The target is the starvation-inducible DNA-binding protein from Actinomycetes.

Target sequence: MNAKTTSEVSGKDVAKVLQPVLVDLVGLAQNGKQLHWHVRGRYFLPVHERLDVVIDDAREFADTVAERLVALDVAADGRPATVATTTNLPEVAPGFTSDDKVVGAVVDQLDATIARARTAMEALETTDPVSQDIVIEALRALEKHRWMFAAQLG

Starting binder sequence: GLEVEDMSDSTWAFVSRAMRKLYAEILEKLGLKSVVEHIHHPDFKKYADGAFDEAVELYEAAQ

Computed backbone of the complex, before any changes:
């Protein structure tokens, strides 16, 4: 029995679960940057710098997810309007924000991103294991970030 | 001491800039490449608190 080739994978079925992951990763990067710009406090610099690591990972994983969809002949949609209307991420308050509140906001962003990515991971096990592997790698990084931020001011 | 919530925007700008410079010295002393690596250090709060306190002292001395 041979594994499915790329042309045999339903890109439409993969997109049902990967497109939501894409918009959450794009949103995470932008919400992370918003918090990165506005953090103040005695621990601002570690938080400020660690956010860039989260942002870089989110952008890299978003690119990988989008390119997987295109490889399956499905258009990805990461436009700002699409992200704003379809993301599961909670809103980020505007303005300058204390380091402890930024840490809490980052954990909330990560929790929402992780939750939908885990749903996608479960669905992809039978649909497209190659896409599942992409989501698993993202989840390992996101859950490590979540642990680091949750512990940082506690 | 002077707390962050009591700082004007210009005072915070001074203090945060000083903290960046002090952190560069801390990283060099500890042999670390970035502040991100410092977060994993068991004494990271001690060094962060020290950098903040020194930055406030530098601000007060410059007044």
């Amino acid at each position: 029995m041979n594994a499915k080739t790329t042309s045999e994978v339903s890109g439409k079925d993969v997109a049902k679960v990967l497109q939501p992951v894409l918009v959450d990763l794009v949103g995470l990067a932008q919400n992370g940057k918003q918090l990165h710009w506005h953090v103040r406090g005695r621990y601002f610099l570690p938080v400020h710098e660690r956010l860039d690591v989260v942002i870089d990972d989110a952008r890299e994983f978003a690119d990988t997810v989008a390119e997987r969809l295109v490889a399956l002949d499905v258009a990805a949609d990461g436009r700002p309007a699409t992200v704003a209307t379809t993301t599961n991420l909670p809103e980020v308050a505007p303005g300058f924000t204390s380091d402890d509140k930024v840490v809490g906001a980052v954990v909330d962003q990560l929790d929402a991103t992780i939750a939908r990515a885990r749903t996608a991971m479960e669905a992809l096990e039978t649909t497209d294991p190659v896409s599942q592997d992409i989501v698993i790698e993202a989840l390992r990084a996101l859950e490590k970030h979540r642990w680091m931020f949750a512990a940082q001011l506690g | 001491g002077l707390e962050v919530e009591d700082m004007s925007d210009s005072t915070w700008a001074f203090v945060s800039r000083a903290m960046r410079k002090l952190y560069a010295e801390i990283l060099e002393k500890l042999g670390l490449k970035s502040v991100v690596e410092h977060i994993h250090h068991p004494d990271f709060k001690k060094y962060a608190d020290g950098a903040f306190d020194e930055a406030v002292e530098l601000y007060e001395a410059a007044q």

All structures and binding changes described here were predicted by computation, not observed in experiments.

With W12T+Y23W+V35R+F52D, the binder was predicted to bind far less strongly than the starting design, the first template. The binder's Trp12 had lain against the target's Arg40, Gly41 and Phe44, its Tyr23 and Val35 against Leu45 and Pro46, and its Phe52 against Arg42. The variant could not be placed reliably. Removing aromatic rings and adding charges probably disrupted this packing, though no single mutation could be blamed.

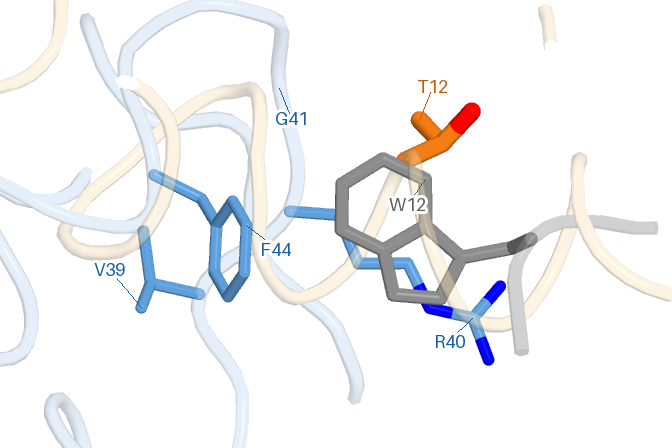
W12T overlaid on the template's pose near the target's Arg40, Gly41 and Phe44, with the old side chain gray, the new one orange and target residues blue. These views use one predicted model apiece and draw its polar contacts as dashes; the text goes by what most predictions agree on, which may be fewer bonds.

After E5P+S8D+H40K+K45Y, the complex was predicted to form more readily, and this design became the template. Binder loop positions 5 and 8 made no lasting contact before or after, and Lys40 gave up the histidine's contact with the target's Met148. In helix 3, Tyr45 kept the lysine's contact with the target's Tyr43 but not with Leu153. The binder's Glu3 gained a salt bridge to Arg42, and its Val36 a backbone hydrogen bond to Arg50. An aromatic neighbor may suit Tyr43, but its contribution was not isolated.

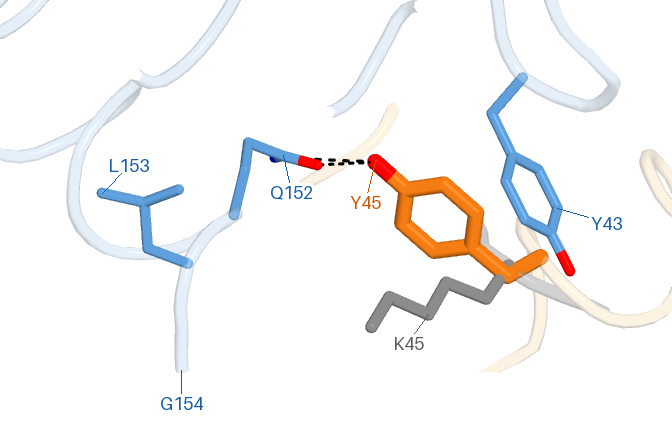
K45Y beside the target's Tyr43, Gln152 and Leu153.

The E3K+D9M+V36Q+A48Y variant lost predicted affinity. The binder's Glu3 and Asp9 had formed salt bridges with the target's Arg42 and Arg40, and neither replacement could do so. New contacts did appear: the binder's Met9 reached Phe96, its Gln36 hydrogen-bonded to Glu49, and its Tyr48 to the backbone of Arg42 and Leu45. These apparently did not make up for the lost charge pairs and the broken hydrogen bond from the binder's Arg20 to the target's His48.

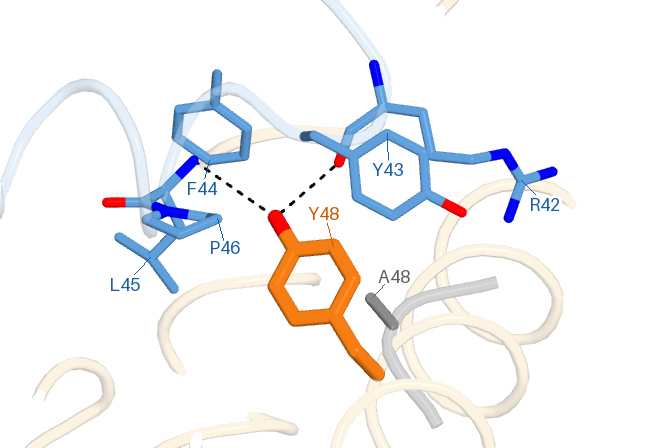
A48Y among the target's Arg42, Tyr43, Leu45 and Pro46.

Edited by H38Q+A48G+D49N+F52M, the binder was expected to bind much more weakly, and no dependable complex emerged. Its His38 had only grazed the target, but its Ala48, Asp49 and Phe52 had formed a face of helix 3 against the target's Tyr43 and Arg42. Asparagine cannot reproduce the salt bridge from Asp49 to Arg42, and glycine tends to destabilize helices, so either could have contributed.

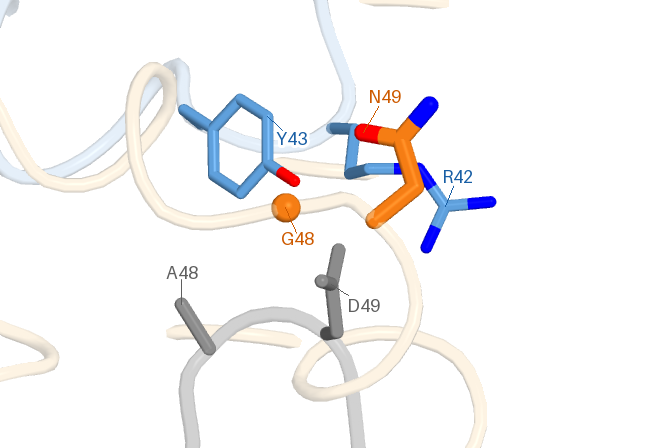
D49N and A48G overlaid on the template's pose beside the target's Arg42 and Tyr43.

When the binder underwent E28A+H38L, the modelled complex formed far more readily, making this the new template. Neither new residue held a contact with the target: position 28 in helix 1 had made none before, and His38 in helix 2 had merely brushed the target's Pro46 and Gln152. The neighboring Ile39, however, gained contacts with the target's Arg50 and Leu153 and a backbone hydrogen bond to Gln152, while the Glu3 salt bridge and Val36 hydrogen bond disappeared. Alanine and leucine both favor helices, so the benefit may have come indirectly, through a better-seated helix 2.

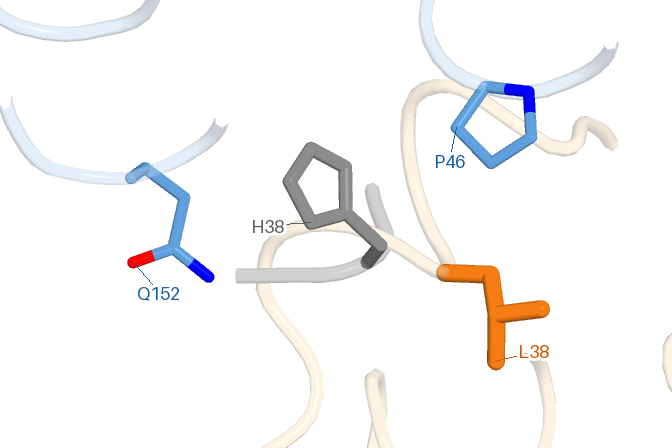
H38L near the target's Pro46 and Gln152.

The F44E+Y45L+D49V+F52K variant lost much of its computed affinity and had no trustworthy binding position. In the template, the binder's Phe44 rested on the target's Pro46 and Leu153, and its Tyr45 met Tyr43 and hydrogen-bonded to the backbone of Gln152. Its Asp49 and Phe52 both engaged Arg42. The mutations put an acid at a nonpolar contact and replaced an acid near the arginine while adding a lysine, all plausibly unfavorable.

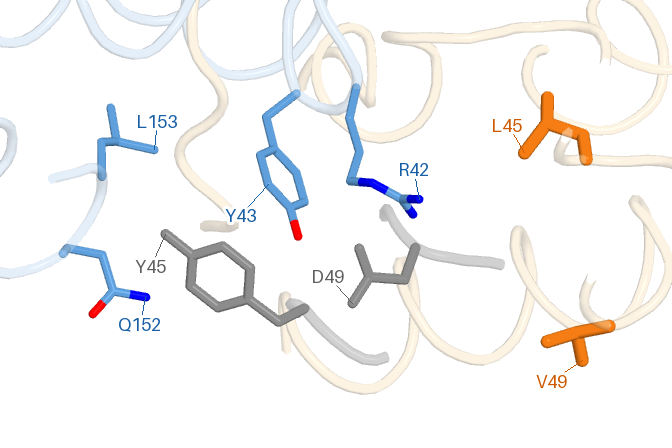
D49V and Y45L overlaid on the template's pose near the target's Arg42, Tyr43, Gln152 and Leu153.

With D9E+R20H+V35T+Y45H, the binder was predicted to bind less strongly. Much was preserved: its Glu9 still paired with the target's Arg40, and its His45 still bonded to the Gln152 backbone. Its Thr35 even added hydrogen bonds to Glu49. However, the shorter His20 lacked the arginine's bond to the target's His48, the binder's Ser16 left Phe44, and its Ile39 left Pro46 and Arg50. The added polar contacts seemingly did not offset these losses.

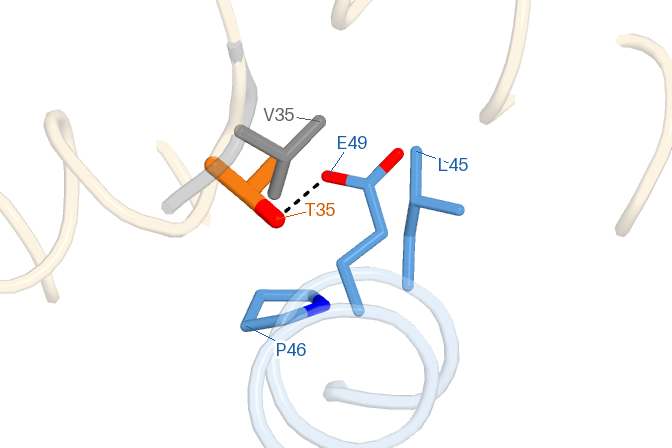
V35T beside the target's Leu45, Pro46 and Glu49.

After M19L+Y23R, the complex was expected to form far less readily. In helix 1, Leu19 touched the target's Phe44 as methionine had. The binder's Arg23 gained a salt bridge to Glu49 but lost the tyrosine's contact with Pro46. The binder also settled into a different position, its Arg20 and Val35 leaving the target's Leu45 and its Arg20 releasing His48. A salt bridge was probably a poor exchange for a ring covering this nonpolar patch.

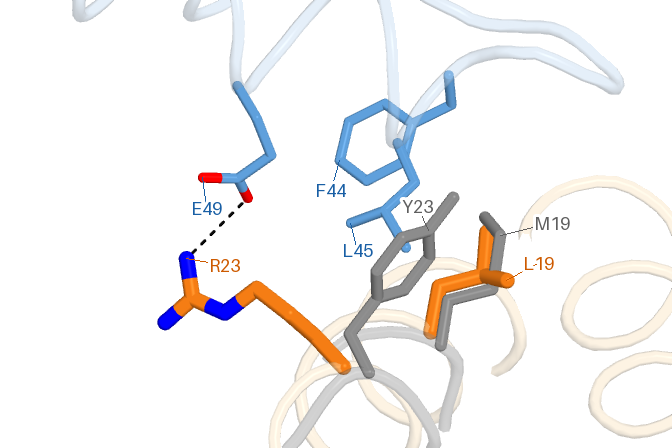
Y23R and M19L near the target's Phe44, Leu45 and Glu49, with the old binder overlaid on the new pose.

The Y23W+Y45F+F52L+D53N variant suffered a large loss of predicted affinity, and its placement was uncertain. Tryptophan may have been too bulky where the binder's Tyr23 had met the target's Leu45 and Pro46. Phenylalanine lacked the hydroxyl that Tyr45 could offer the Gln152 backbone. The other mutations removed the ring and the negative charge with which the binder's Phe52 and Asp53 had engaged Arg42.

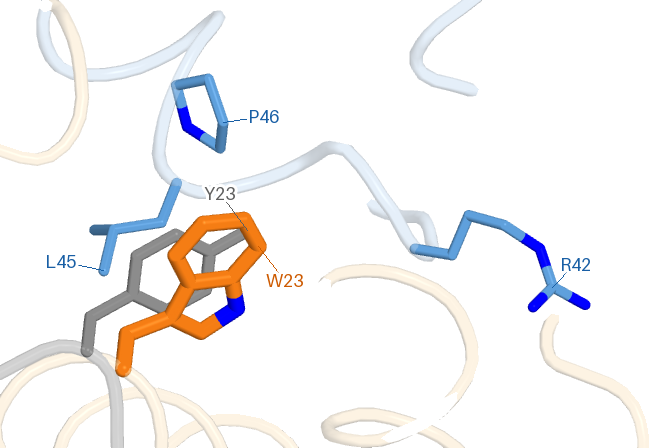
Y23W with the target's Arg42, Leu45 and Pro46.

Edited by R20I+Y23F+Y45F+F52W, the binder was computed to bind far less strongly. Its Phe23 retained the target's Leu45 and Pro46, and its Trp52 touched Gly41 as well as Arg42. Yet its Ile20 kept only Leu45, losing Phe44 and the hydrogen bond to His48, and its Phe45 lost the bond to Gln152. The binder's Ile39 also lost its bond to Gln152, and its Asp53 the salt bridge to Arg42. Nonpolar contact alone appeared unable to replace these polar links.

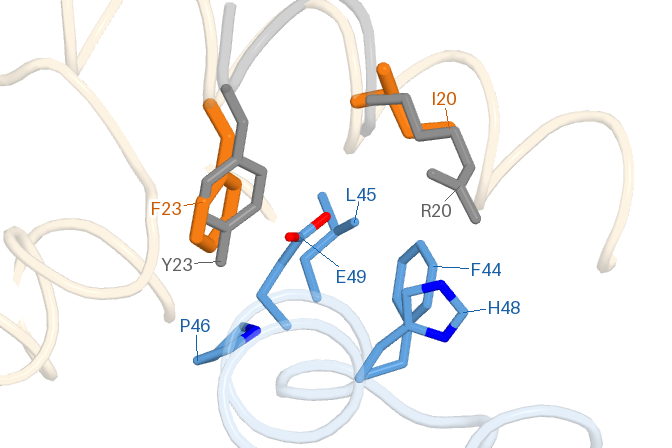
R20I and Y23F beside the target's Phe44, Leu45, Pro46, His48 and Glu49.

When the binder underwent V4H+F44Q, the predicted complex formed much less readily. Its Val4, in the opening loop, had touched the target's Gly41, and its Phe44 had covered Pro46 and Leu153. Neither polar replacement maintained any contact. The binder moved, pulling its Ser16 and Met19 off the target's own Phe44 and its Arg20 away from His48. One or both of the original hydrophobic residues probably helped hold it in register.

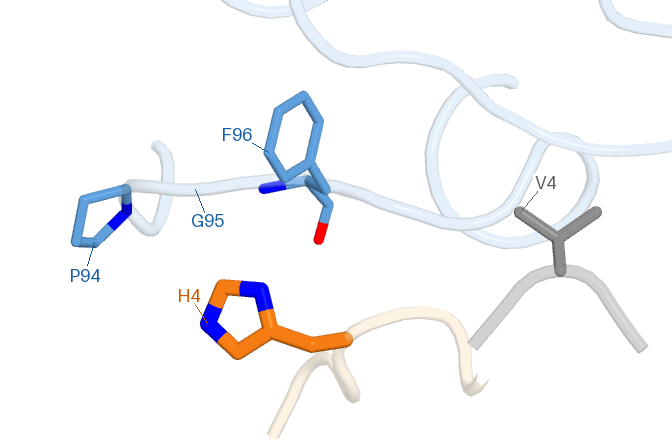
V4H near the target's Pro94, Gly95 and Phe96, with the old binder overlaid on the new pose.

The I39Q+D53T variant lost modelled affinity. The binder's Ile39 had touched the target's Pro46, Arg50, Gln152 and Leu153. Glutamine hydrogen-bonded to Arg50 and kept Leu153 but gave up the rest, and the binder's Phe44 also left Leu153. Neutral Thr53 only skimmed the target's Arg42, where aspartate had formed a salt bridge. Either the thinner packing or the missing charge could explain the decline.

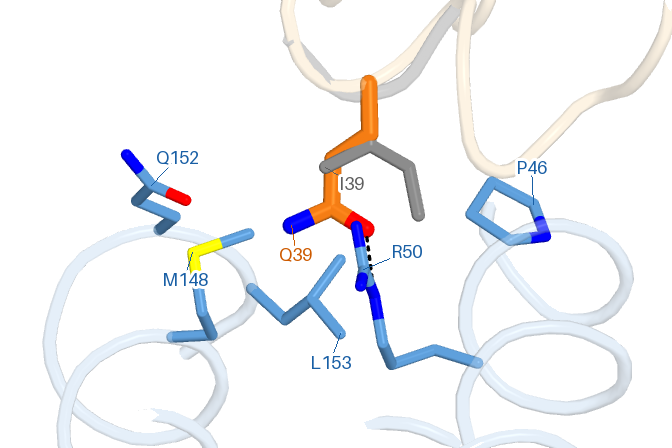
I39Q among the target's Pro46, Arg50, Gln152 and Leu153.

With D9R+Y23D+V35F+D49G, the binder was predicted to bind far more weakly, and no credible arrangement was found. The binder's Asp9 and Asp49 had paired with the target's Arg40 and Arg42, so these mutations invited repulsion at one arginine and removed a partner from the other. Where the binder had covered the target's Leu45 and Pro46, Asp23 introduced a charge and Phe35 added bulk. Their separate effects could not be resolved.

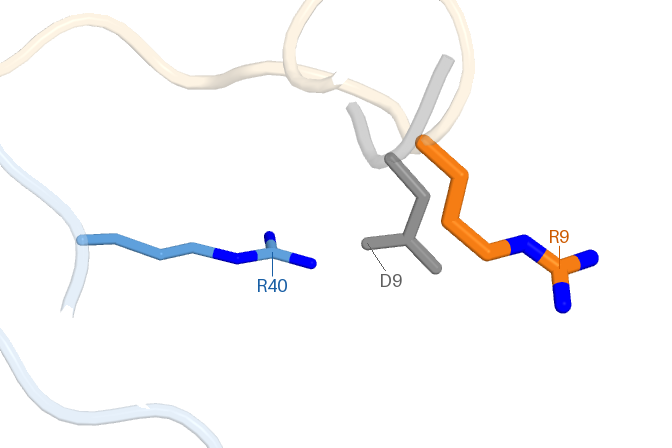
D9R overlaid on the template's pose beside the target's Arg40.

After I39T+D49N+F52L+D53E, the complex was computed to form far less readily. The binder's Thr39 kept the target's Pro46 and hydrogen-bonded to Arg50, but lost Gln152 and Leu153. Its Leu52 still touched Arg42, and its Asn49 hydrogen-bonded to Arg42 and Tyr43, but no salt bridge to that arginine remained. Glu53 carried the same charge as aspartate yet made no lasting contact, suggesting that the placement of the charge mattered too.

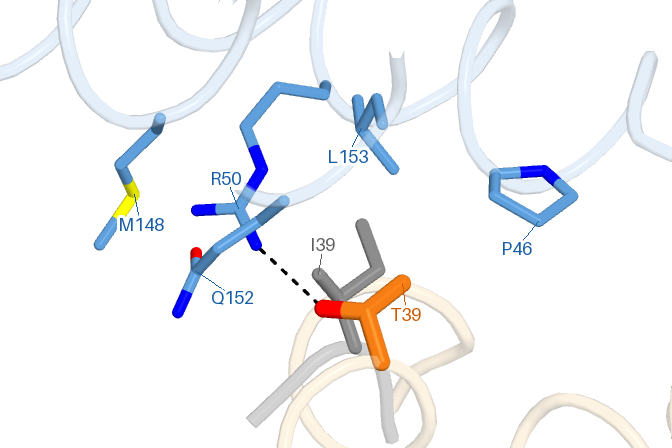
I39T among the target's Pro46, Arg50, Gln152 and Leu153.

The I39E+F52Y variant lost predicted affinity. The binder's Tyr52 lay against the target's Arg42 as phenylalanine had. Its Glu39 kept Pro46 and formed a salt bridge with Arg50, but lost Gln152 and Leu153, and the binder's Phe44 again left Leu153. As with glutamine and threonine here, a polar link to Arg50 came with reduced packing, suggesting that isoleucine suited the site better.

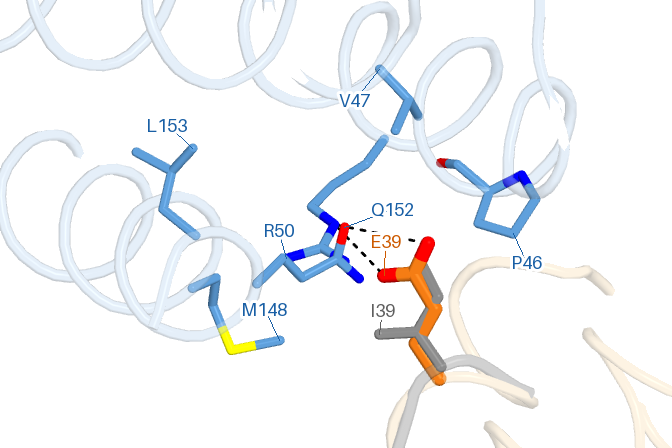
I39E among the target's Pro46, Arg50, Gln152 and Leu153.

Edited by S16L+Y23W, the binder was expected to bind far less strongly and could not be positioned with confidence. Its small Ser16 had sat against the target's Phe44, and its Tyr23 against Leu45 and Pro46, so enlarging both may have crowded helix 1 off the surface. Every design containing Y23W lacked a reliable placement, although that mutation was never tested alone.

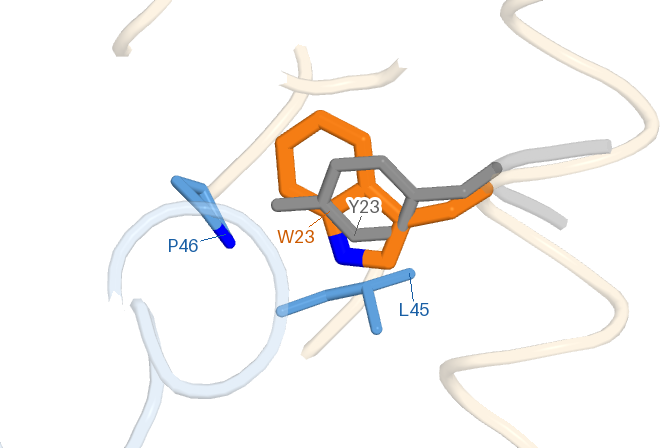
Y23W beside the target's Leu45 and Pro46.

The best design overall was the template carrying E5P+S8D+E28A+H38L+H40K+K45Y. It had a confidently modelled interface and was predicted to bind far more strongly than the starting binder.

Final sequence: GLEVPDMDDSTWAFVSRAMRKLYAEILAKLGLKSVVELIKHPDFYKYADGAFDEAVELYEAAQ

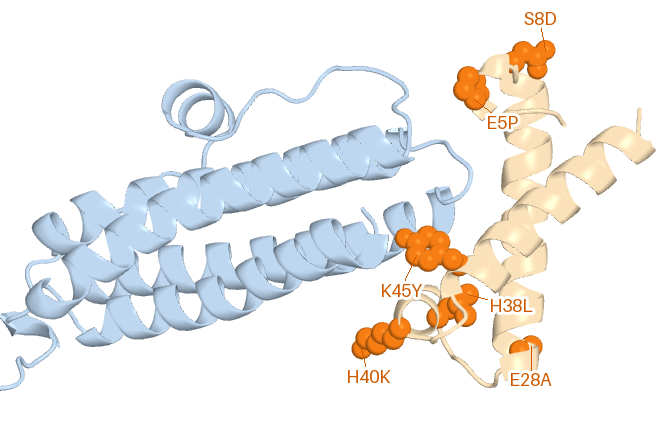
The final complex, with the target pale blue, the binder pale orange and side chains that differ from the start as orange spheres.

Because mutations always came in groups, the preferences of individual positions remained inferences. The predictions favored acids facing the target's arginines: the binder's Asp9 at Arg40, and its Asp49 and Asp53 at Arg42, with Phe52 alongside. They favored hydrophobic cover for the target's Phe44, Leu45 and Pro46, supplied by the binder's Trp12, Met19, Tyr23 and Val35, with a small residue at 16 and Arg20 reaching the target's His48. Near the target's Gln152 and Leu153, they favored the binder's Ile39 and Phe44, plus Tyr45, which both met Tyr43 and bonded to the target backbone. Helix-favoring residues at 28 and 38 appeared to help without direct contact.

The predictions disfavored designs that removed those acids, put tryptophan or a charge at binder position 23, made positions 39 or 44 polar, or traded established packing for a new hydrogen bond or salt bridge.